# Fitting a minibinder to a Tessaracoccus monooxygenase

The binder covers a helical surface of the target, an antibiotic biosynthesis monooxygenase from Tessaracoccus, along with the loop that follows it. Leucines lie among basic residues on the helices, while the loop carries acidic ones. All structures and outcomes here are model predictions, and none comes from an experiment.

Target sequence: MITFIRFRNGDELLTELEAVAEYWRTKPGNISVELVRSVDEPSLMALIGRWENIGSYRRALGGQEGKLLLTPVLLHAVDEPTAYLPLGEAEAPLTF

Starting binder, 93 residues: HLFVLSSEEAEREARFMEKAMELAKEFAEEVRRTYKDEDLLGILIRAFKKLKELAEAIGVSEELLLEQAERMFEILVEVFEELEEEDDDDDDD

The two are predicted to dock like this:
């Protein structure tokens, strides 16, 4: 399970974004969190998370600490799909 | 050296807080309807975008926007956590 969230003007939020990344790394079922920057738009940042399953990702959003850490950065998040499933090791089976 | 809000500022803040609560209730209903299919983070991002647009339209401070965003986060996540607790007892075959 992959989460992918882009942030406008994320270069102004580096401390806050890094705090979110560290917070999520402590959550059960988190595999990794990377804070990355667009090559073409340096102020456009992203958090890329890998999670064991959808449930572990969803549960990582809770708690008072999550509220305080996520609120300021989510006000700058791009409104677009954020949750992705990796394709399987083989190409996905077709309906045929 | 006490600063008080003008009558107009107080009215704008009250209007924003009322509308922000209405918006939180609308998104809370969405969380309940779409729990198994929803991306809670996506719902939060959409809700925050609308709250930010409302704050800009009414003309309230960034401080009040942040306070109402924290309240909205708490409301939506608590609804989600309640649904998760109920779902923990529900194993599928």
């Amino acid at each position: 399970m992959i989460t992918f969230i882009r942030f406008r003007n994320g270069d102004e939020l580096l401390t806050e974004l890094e705090a979110v990344a560290e917070y999520w790394r402590t959550k059960p079922g988190n595999i990794s969190v990377e804070l990355v920057r667009s090559v073409d738009e340096p102020s456009l940042m992203a958090l890329i998370g890998r999670w064991e399953n959808i449930g572990s990702y969803r549960r990582a959003l809770g708690g008072q600490e999550g509220k305080l850490l996520l609120t300021p950065v989510l006000l700058h998040a791009v409104d677009e799909p954020t949750a992705y499933l990796p394709l399987g090791e083989a190409e996905a089976p077709l309906t045929f | 050296h006490l600063f008080v809000l003008s009558s107009e500022e107080a009215e704008r803040e009250a209007r924003f807080m009322e509308k922000a609560m209405e918006l939180a209730k609308e998104f809370a209903e969405e969380v309940r309807r779409t729990y198994k299919d929803e991306d809670l983070l996506g719902i939060l991002i959409r809700a925050f975008k609308k709250l930010k647009e409302l704050a800009e339209a009414i003309g309230v401070s960034e401080e009040l926007l942040l306070e109402q965003a924290e309240r909205m986060f708490e409301i939506l996540v608590e609804v989600f956590e309640e649904l998760e607790e109920e779902d923990d007892d529900d194993d599928d075959d």

The binder docks through its second and third helices and the loop before the second. Each trial mutates the running best, initially the starting binder, and is compared with it.

## Along the third helix

What happens when phenylalanine 73 is changed to valine?

Result: Computed binding goes down sharply. The ring lies against target Gly66, Lys67 and Leu70, whereas valine reaches only Lys67, and binder Leu41 also loses a backbone hydrogen bond to target Tyr57. Valine is probably too small to fill this space.

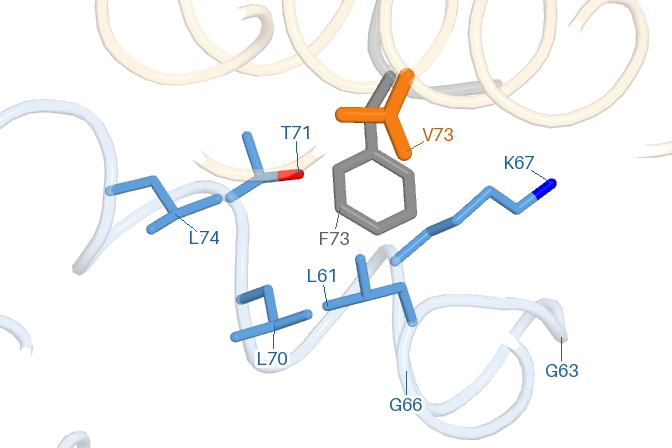
Phenylalanine 73 to valine near target Gly66, Lys67 and Leu70, with the old side chain gray, the new one orange and target residues blue. These views use one predicted model apiece and draw its polar contacts as dashes; the text goes by what most predictions agree on, which may be fewer bonds.

How does glutamate 81 to aspartate fare?

Result: Predicted binding is about the same. Glutamate only grazes target Gly62 and Gly63, and the shorter acid makes no lasting contact, so little seems to be at stake.

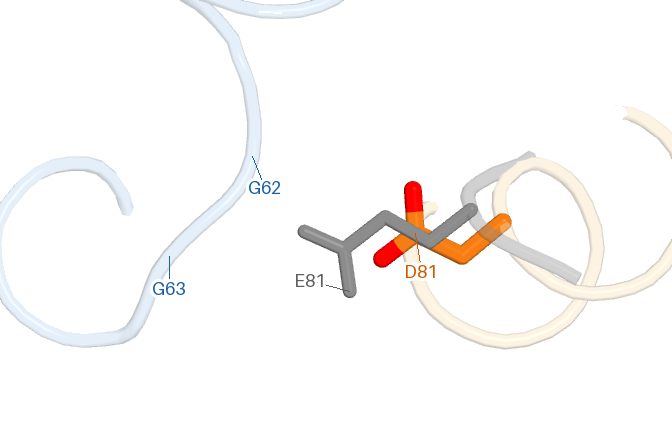
Glutamate 81 to aspartate beside target Gly62 and Gly63.

## The second helix and its neighbors

What does leucine 41 to valine do in the second helix?

Result: The mutation is computed to be favorable, and valine is carried forward. It keeps target Tyr57 and Leu61 but gives up Ile5, Leu74 and the backbone hydrogen bond to Tyr57. Binder Asp39 trades its own bond to Tyr57 for closer engagement with target Thr82, and binder Leu40 meets target Arg58. The smaller side chain may let its neighbors settle better.

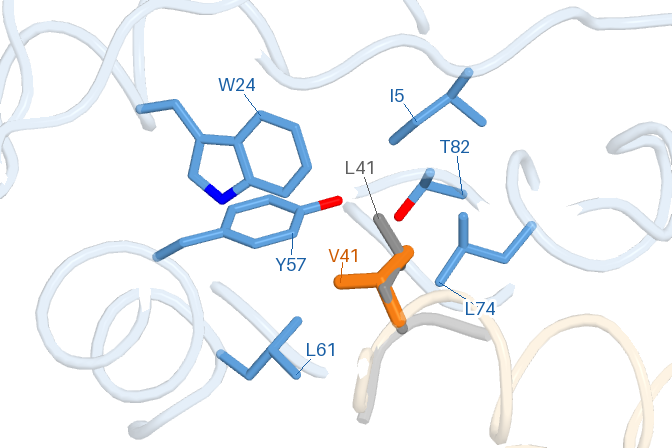
Leucine 41 to valine among target Ile5, Tyr57, Leu61 and Leu74.

What follows from combining glutamate 38 to valine, leucine 44 to arginine and glutamate 70 to methionine?

Result: The design is much less likely to bind, by the model. Position 38 stays peripheral, and methionine adds target Leu68 to its contacts. Arginine, however, loses leucine's snug fit against target Leu61 and Leu74, and binder Phe73 and Val77 also leave Leu61. A charge in this oily patch is a plausible cause, though it is not tested alone.

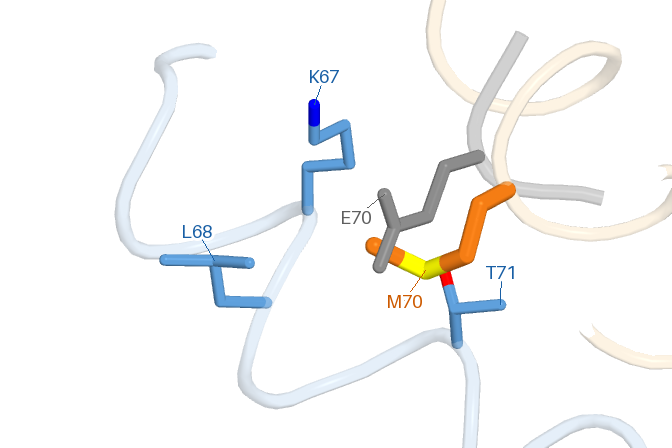
Glutamate 70 to methionine beside target Lys67, Leu68 and Thr71.

In the binder's loop, what comes of lysine 36 to threonine?

Result: Computed binding holds roughly steady. A backbone hydrogen bond to target Arg58 gives way to a glancing contact, suggesting that this bond contributes little.

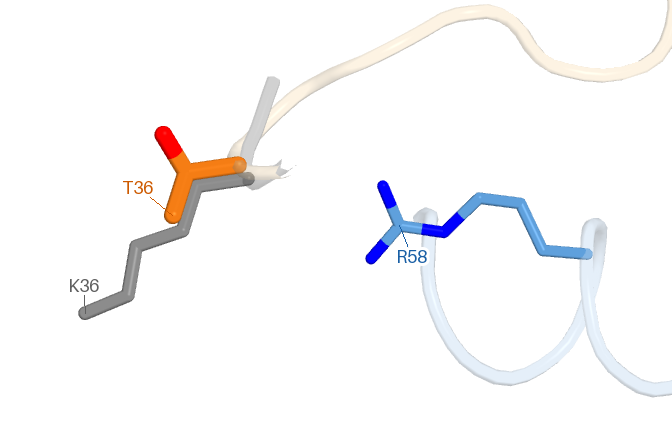
Lysine 36 to threonine near target Arg58.

What about glutamate 70 to threonine, in the third helix?

Result: The mutation is computed to be about neutral. Threonine keeps target Lys67 but loses Thr71, while binder Glu38 gains a backbone hydrogen bond to target Arg58. An acid seems unnecessary here.

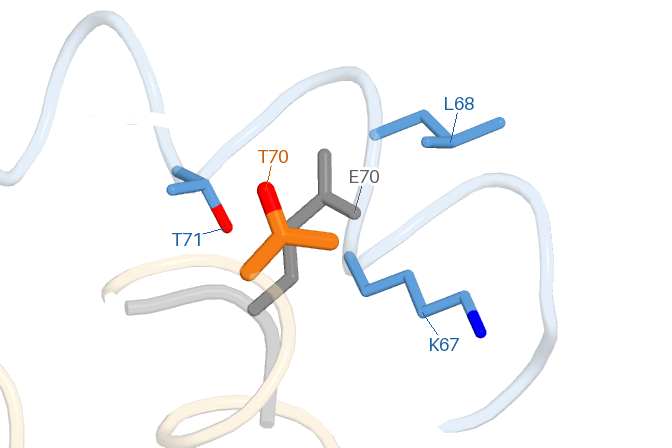
Glutamate 70 to threonine near target Lys67, Leu68 and Thr71.

How does the design respond to leucine 44 to methionine?

Result: Expected affinity hardly changes. Methionine only brushes target Leu61 and Leu74, which leucine presses against. Arginine loosens the same contacts, so staying nonpolar may matter more than an exact fit.

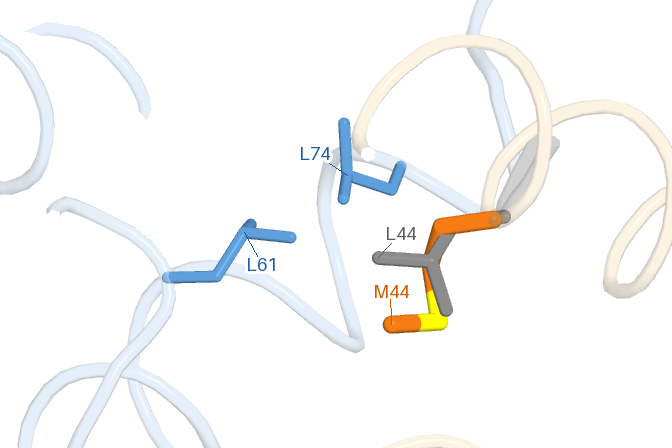
Leucine 44 to methionine by target Leu61 and Leu74.

One residue along, what is the effect of isoleucine 45 to alanine?

Result: The binder is predicted to bind worse. Isoleucine rests on target Leu74, Ala77 and Asp79, where helix turns into loop, while alanine scarcely reaches that loop. Binder Leu44 and Phe73 also lose target Leu61. The missing bulk probably loosens the surrounding packing.

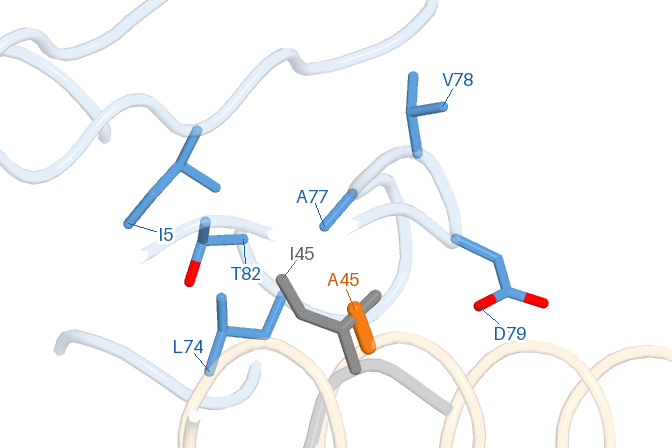
Isoleucine 45 to alanine near target Leu74, Ala77, Val78 and Asp79.

## The binder's loop and the polar rim

What happens with aspartate 37 to glutamate, aspartate 39 to isoleucine and phenylalanine 48 to serine together?

Result: The set is expected to reduce affinity greatly. Position 37 remains marginal. Isoleucine touches target Tyr57, Arg58 and Ala83 but cannot replace aspartate's hydrogen bonds to Thr82 and Ala83. Serine keeps only Leu75 from the ring's contacts with target Thr71, Leu74 and Leu75. Either loss could matter, and this trial cannot separate them.

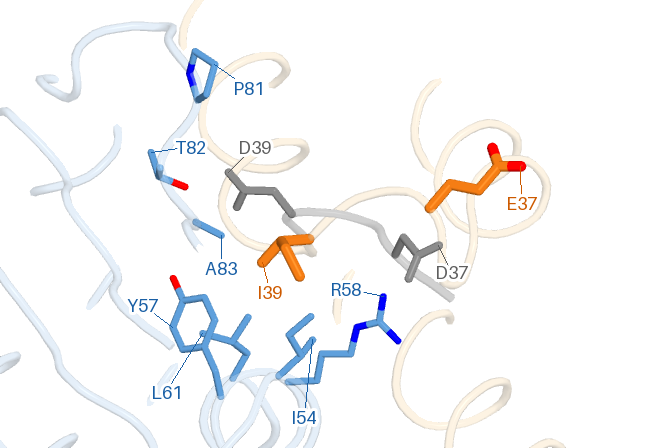
Aspartate 39 to isoleucine and aspartate 37 to glutamate near target Tyr57, Arg58, Thr82 and Ala83.

How do lysine 49 to glutamine, alanine 69 to glycine and glutamate 84 to leucine fare as a group?

Result: Computed binding goes down. Salt bridges from binder position 49 to target Asp79 and from position 84 to target Arg59 disappear, and glycine loses alanine's contact with target Leu75. Removing complementary charges is a likely cost, but no single mutation can be blamed.

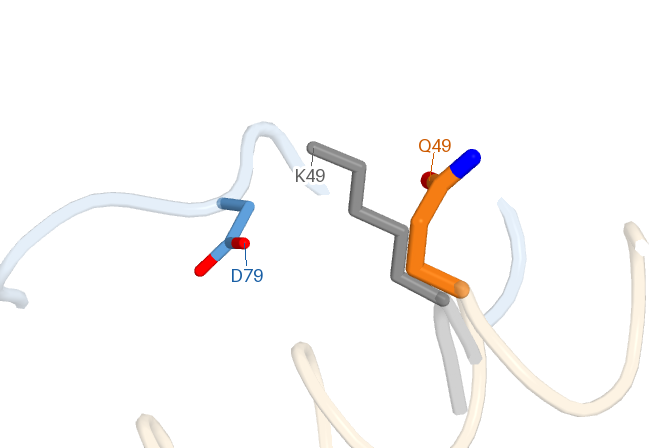
Lysine 49 to glutamine near target Asp79.

What comes of lysine 36 to glycine, glycine 42 to arginine and glutamate 70 to isoleucine?

Result: The design is predicted to bind better and becomes the running best, with all three mutations retained. Gly36 holds a backbone hydrogen bond to target Arg58, as lysine does. Position 42, previously just skimming target Thr82, now forms a salt bridge with Asp79 and lies against Glu80 and Pro81. Isoleucine adds target Leu68 to Lys67 and Thr71, and binder Glu38 gains a salt bridge to target Arg58. Arginine suits the acidic loop, but the credit belongs to the set.

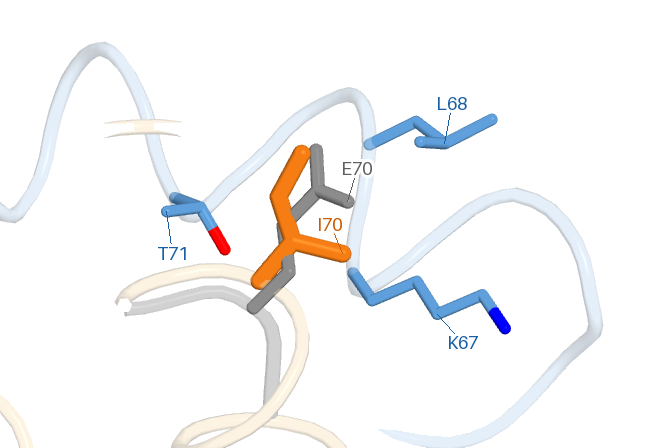
Glutamate 70 to isoleucine beside target Lys67, Leu68 and Thr71.

## Around the target's Leu75

What is the effect of phenylalanine 48 to glutamine, lysine 52 to methionine and valine 77 to threonine?

Result: The combination is computed to be unfavorable. Glutamine makes only faint contact with target Thr71, Leu74 and Leu75, and methionine cannot supply lysine's hydrogen bond to the Leu75 backbone. Threonine keeps target Leu61 and adds Lys67. Binder Leu44 also slips off target Leu61 and Leu74, so weaker nonpolar packing may be responsible.

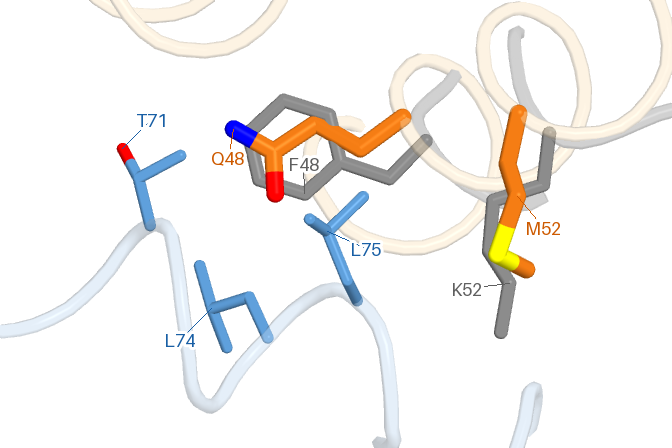
Phenylalanine 48 to glutamine and lysine 52 to methionine by target Thr71, Leu74 and Leu75.

How does the binder take lysine 52 to arginine, alanine 69 to glycine and phenylalanine 73 to tyrosine?

Result: It is about as likely to bind as the running best, by the model. Arginine preserves the hydrogen bond to target Leu75, although neither it nor glycine keeps the packing there. Tyrosine retains the ring's contacts with target Leu61, Gly66, Lys67 and Leu70 and adds a hydrogen bond to the Leu61 backbone. Set beside the valine trial, this suggests that position 73 favors a ring.

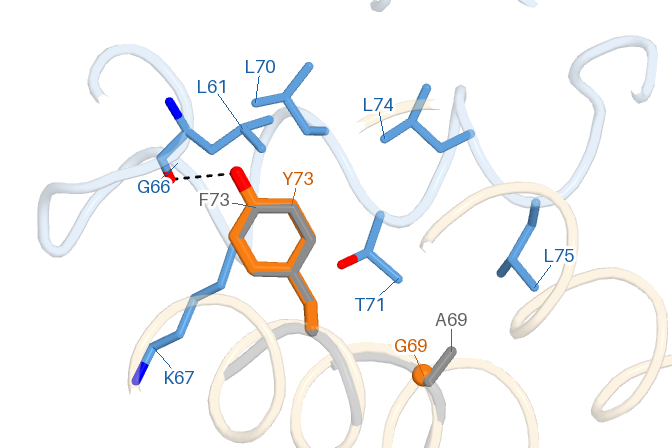
Phenylalanine 73 to tyrosine and alanine 69 to glycine near target Leu61, Lys67, Leu70 and Leu75.

## Edges and center of the interface

What does glutamate 85 to alanine do in the third helix?

Result: Computed binding stays much the same. Neither residue makes steady contact with the target, which probably explains the indifference.

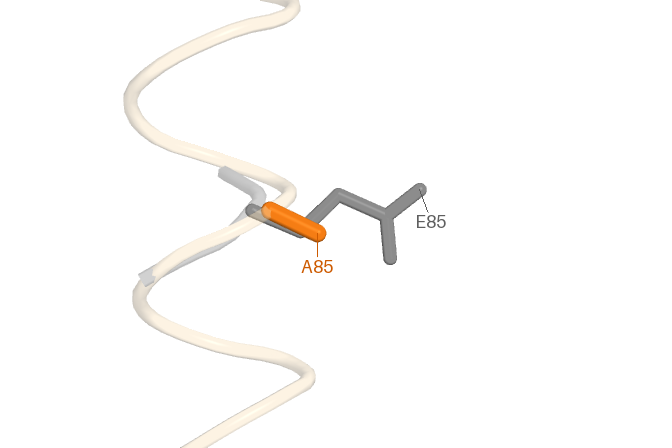
Glutamate 85 to alanine, with no target residue near enough to draw.

What about lysine 52 to arginine alone?

Result: Predicted affinity is essentially unchanged. Packing against target Leu75 is lost, but the hydrogen bond to its backbone survives. Either basic side chain can apparently serve as the donor.

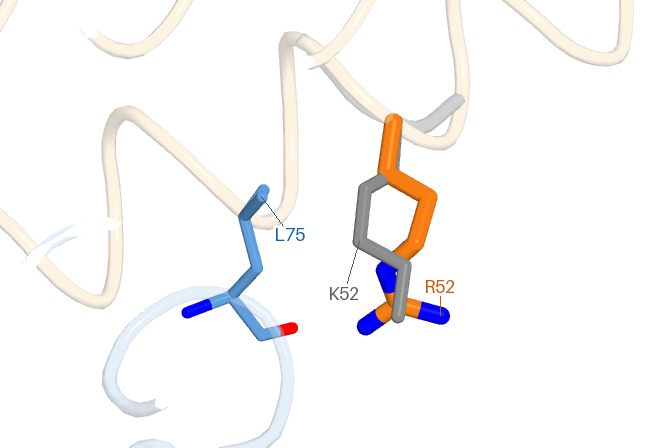
Lysine 52 to arginine beside target Leu75.

How does leucine 40 to isoleucine fare at the start of the second helix?

Result: The swap is computed to be roughly neutral. Both isomers sit against target Arg58 and Leu61, so either shape seems to fit, despite some lost packing by binder Glu38 and Phe80.

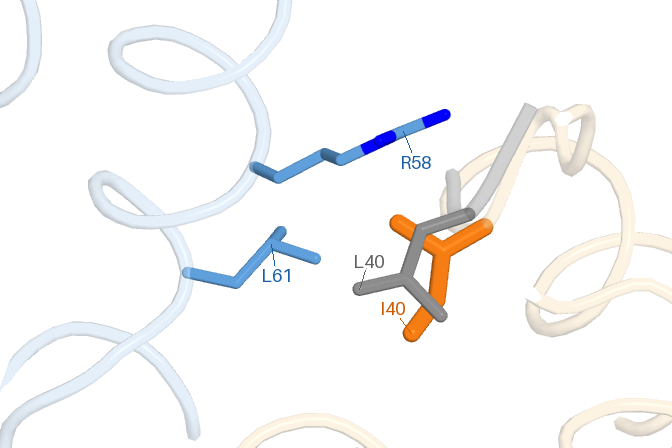
Leucine 40 to isoleucine against target Arg58 and Leu61.

What happens with phenylalanine 48 to serine by itself?

Result: The mutation is expected to reduce affinity. Serine loses target Thr71 and Leu74, keeping only Leu75, and binder Ala69 parts from Leu75. Binder Phe73 picks up Leu74, apparently without compensating. A small polar residue seems a poor cover for this patch, which may partly explain both earlier trials that remove this ring.

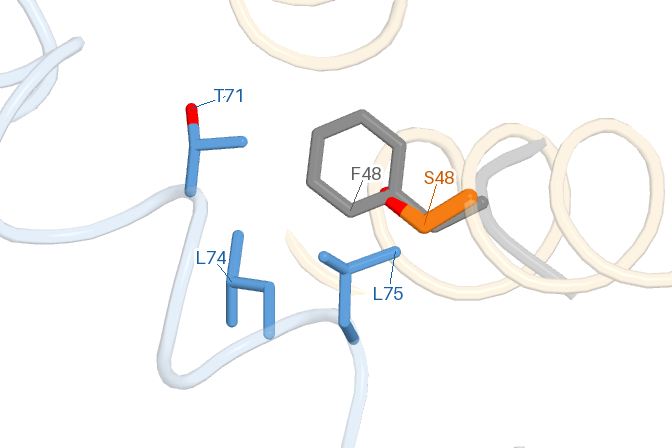
Phenylalanine 48 to serine near target Thr71, Leu74 and Leu75.

What follows from glutamate 38 to proline, alanine 69 to glutamate and glutamate 84 to tryptophan?

Result: The design is predicted to bind far worse. Proline loses the salt bridge and backbone hydrogen bond to target Arg58. Glutamate 69 puts a charge against target Thr71 and Leu75. Tryptophan abandons the salt bridge to target Arg59 and lies on Ile54 and Arg58 instead. Any of these could contribute to the drop.

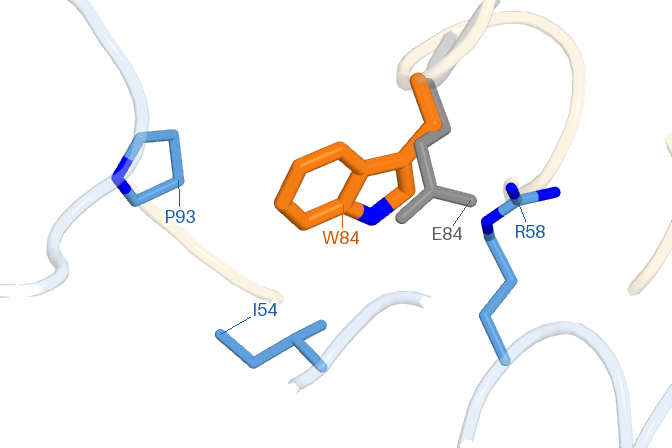
Glutamate 84 to tryptophan near target Ile54 and Arg58, with the old binder laid onto the new pose.

## The whole interface

The best design overall carries lysine 36 to glycine, leucine 41 to valine, glycine 42 to arginine and glutamate 70 to isoleucine. It is predicted to bind far better than the starting binder, with a confidently modelled interface.

Final sequence: HLFVLSSEEAEREARFMEKAMELAKEFAEEVRRTYGDEDLVRILIRAFKKLKELAEAIGVSEELLLEQAIRMFEILVEVFEELEEEDDDDDDD

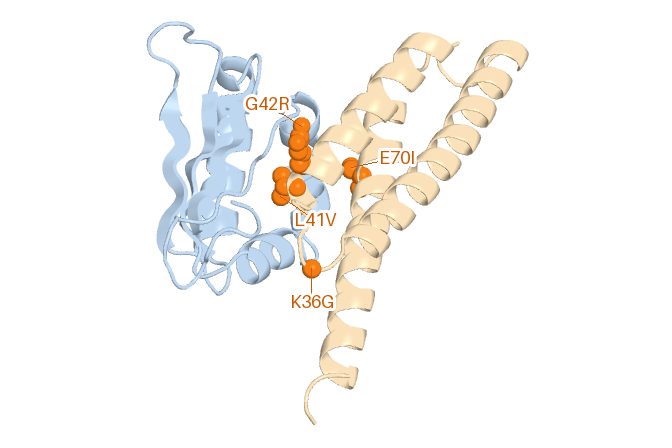
The final complex, with the target pale blue, the binder pale orange and side chains that differ from the start as orange spheres.

The predictions favor a nonpolar center over target Leu61, Leu70, Leu74 and Leu75. That means aromatic rings at binder positions 48 and 73, a bulky aliphatic residue at 45, nonpolar side chains at 40 and 44, and valine over leucine at 41.

Around the rim, they favor complementary polar groups, though this evidence comes mostly from combined mutations. Binder Arg42 and Lys49 pair with target Asp79, while binder Glu38 and Glu84 pair with target Arg58 and Arg59. Binder Asp39 hydrogen-bonds to target Thr82 and Ala83, and lysine or arginine at 52 reaches the target's Leu75 backbone. Binder positions 36, 70, 81 and 85 appear more forgiving.

The predictions argue most directly against shrinking binder residues 45, 48 or 73 and, more tentatively, against placing charges on the target's leucines or stripping salt bridges from the rim.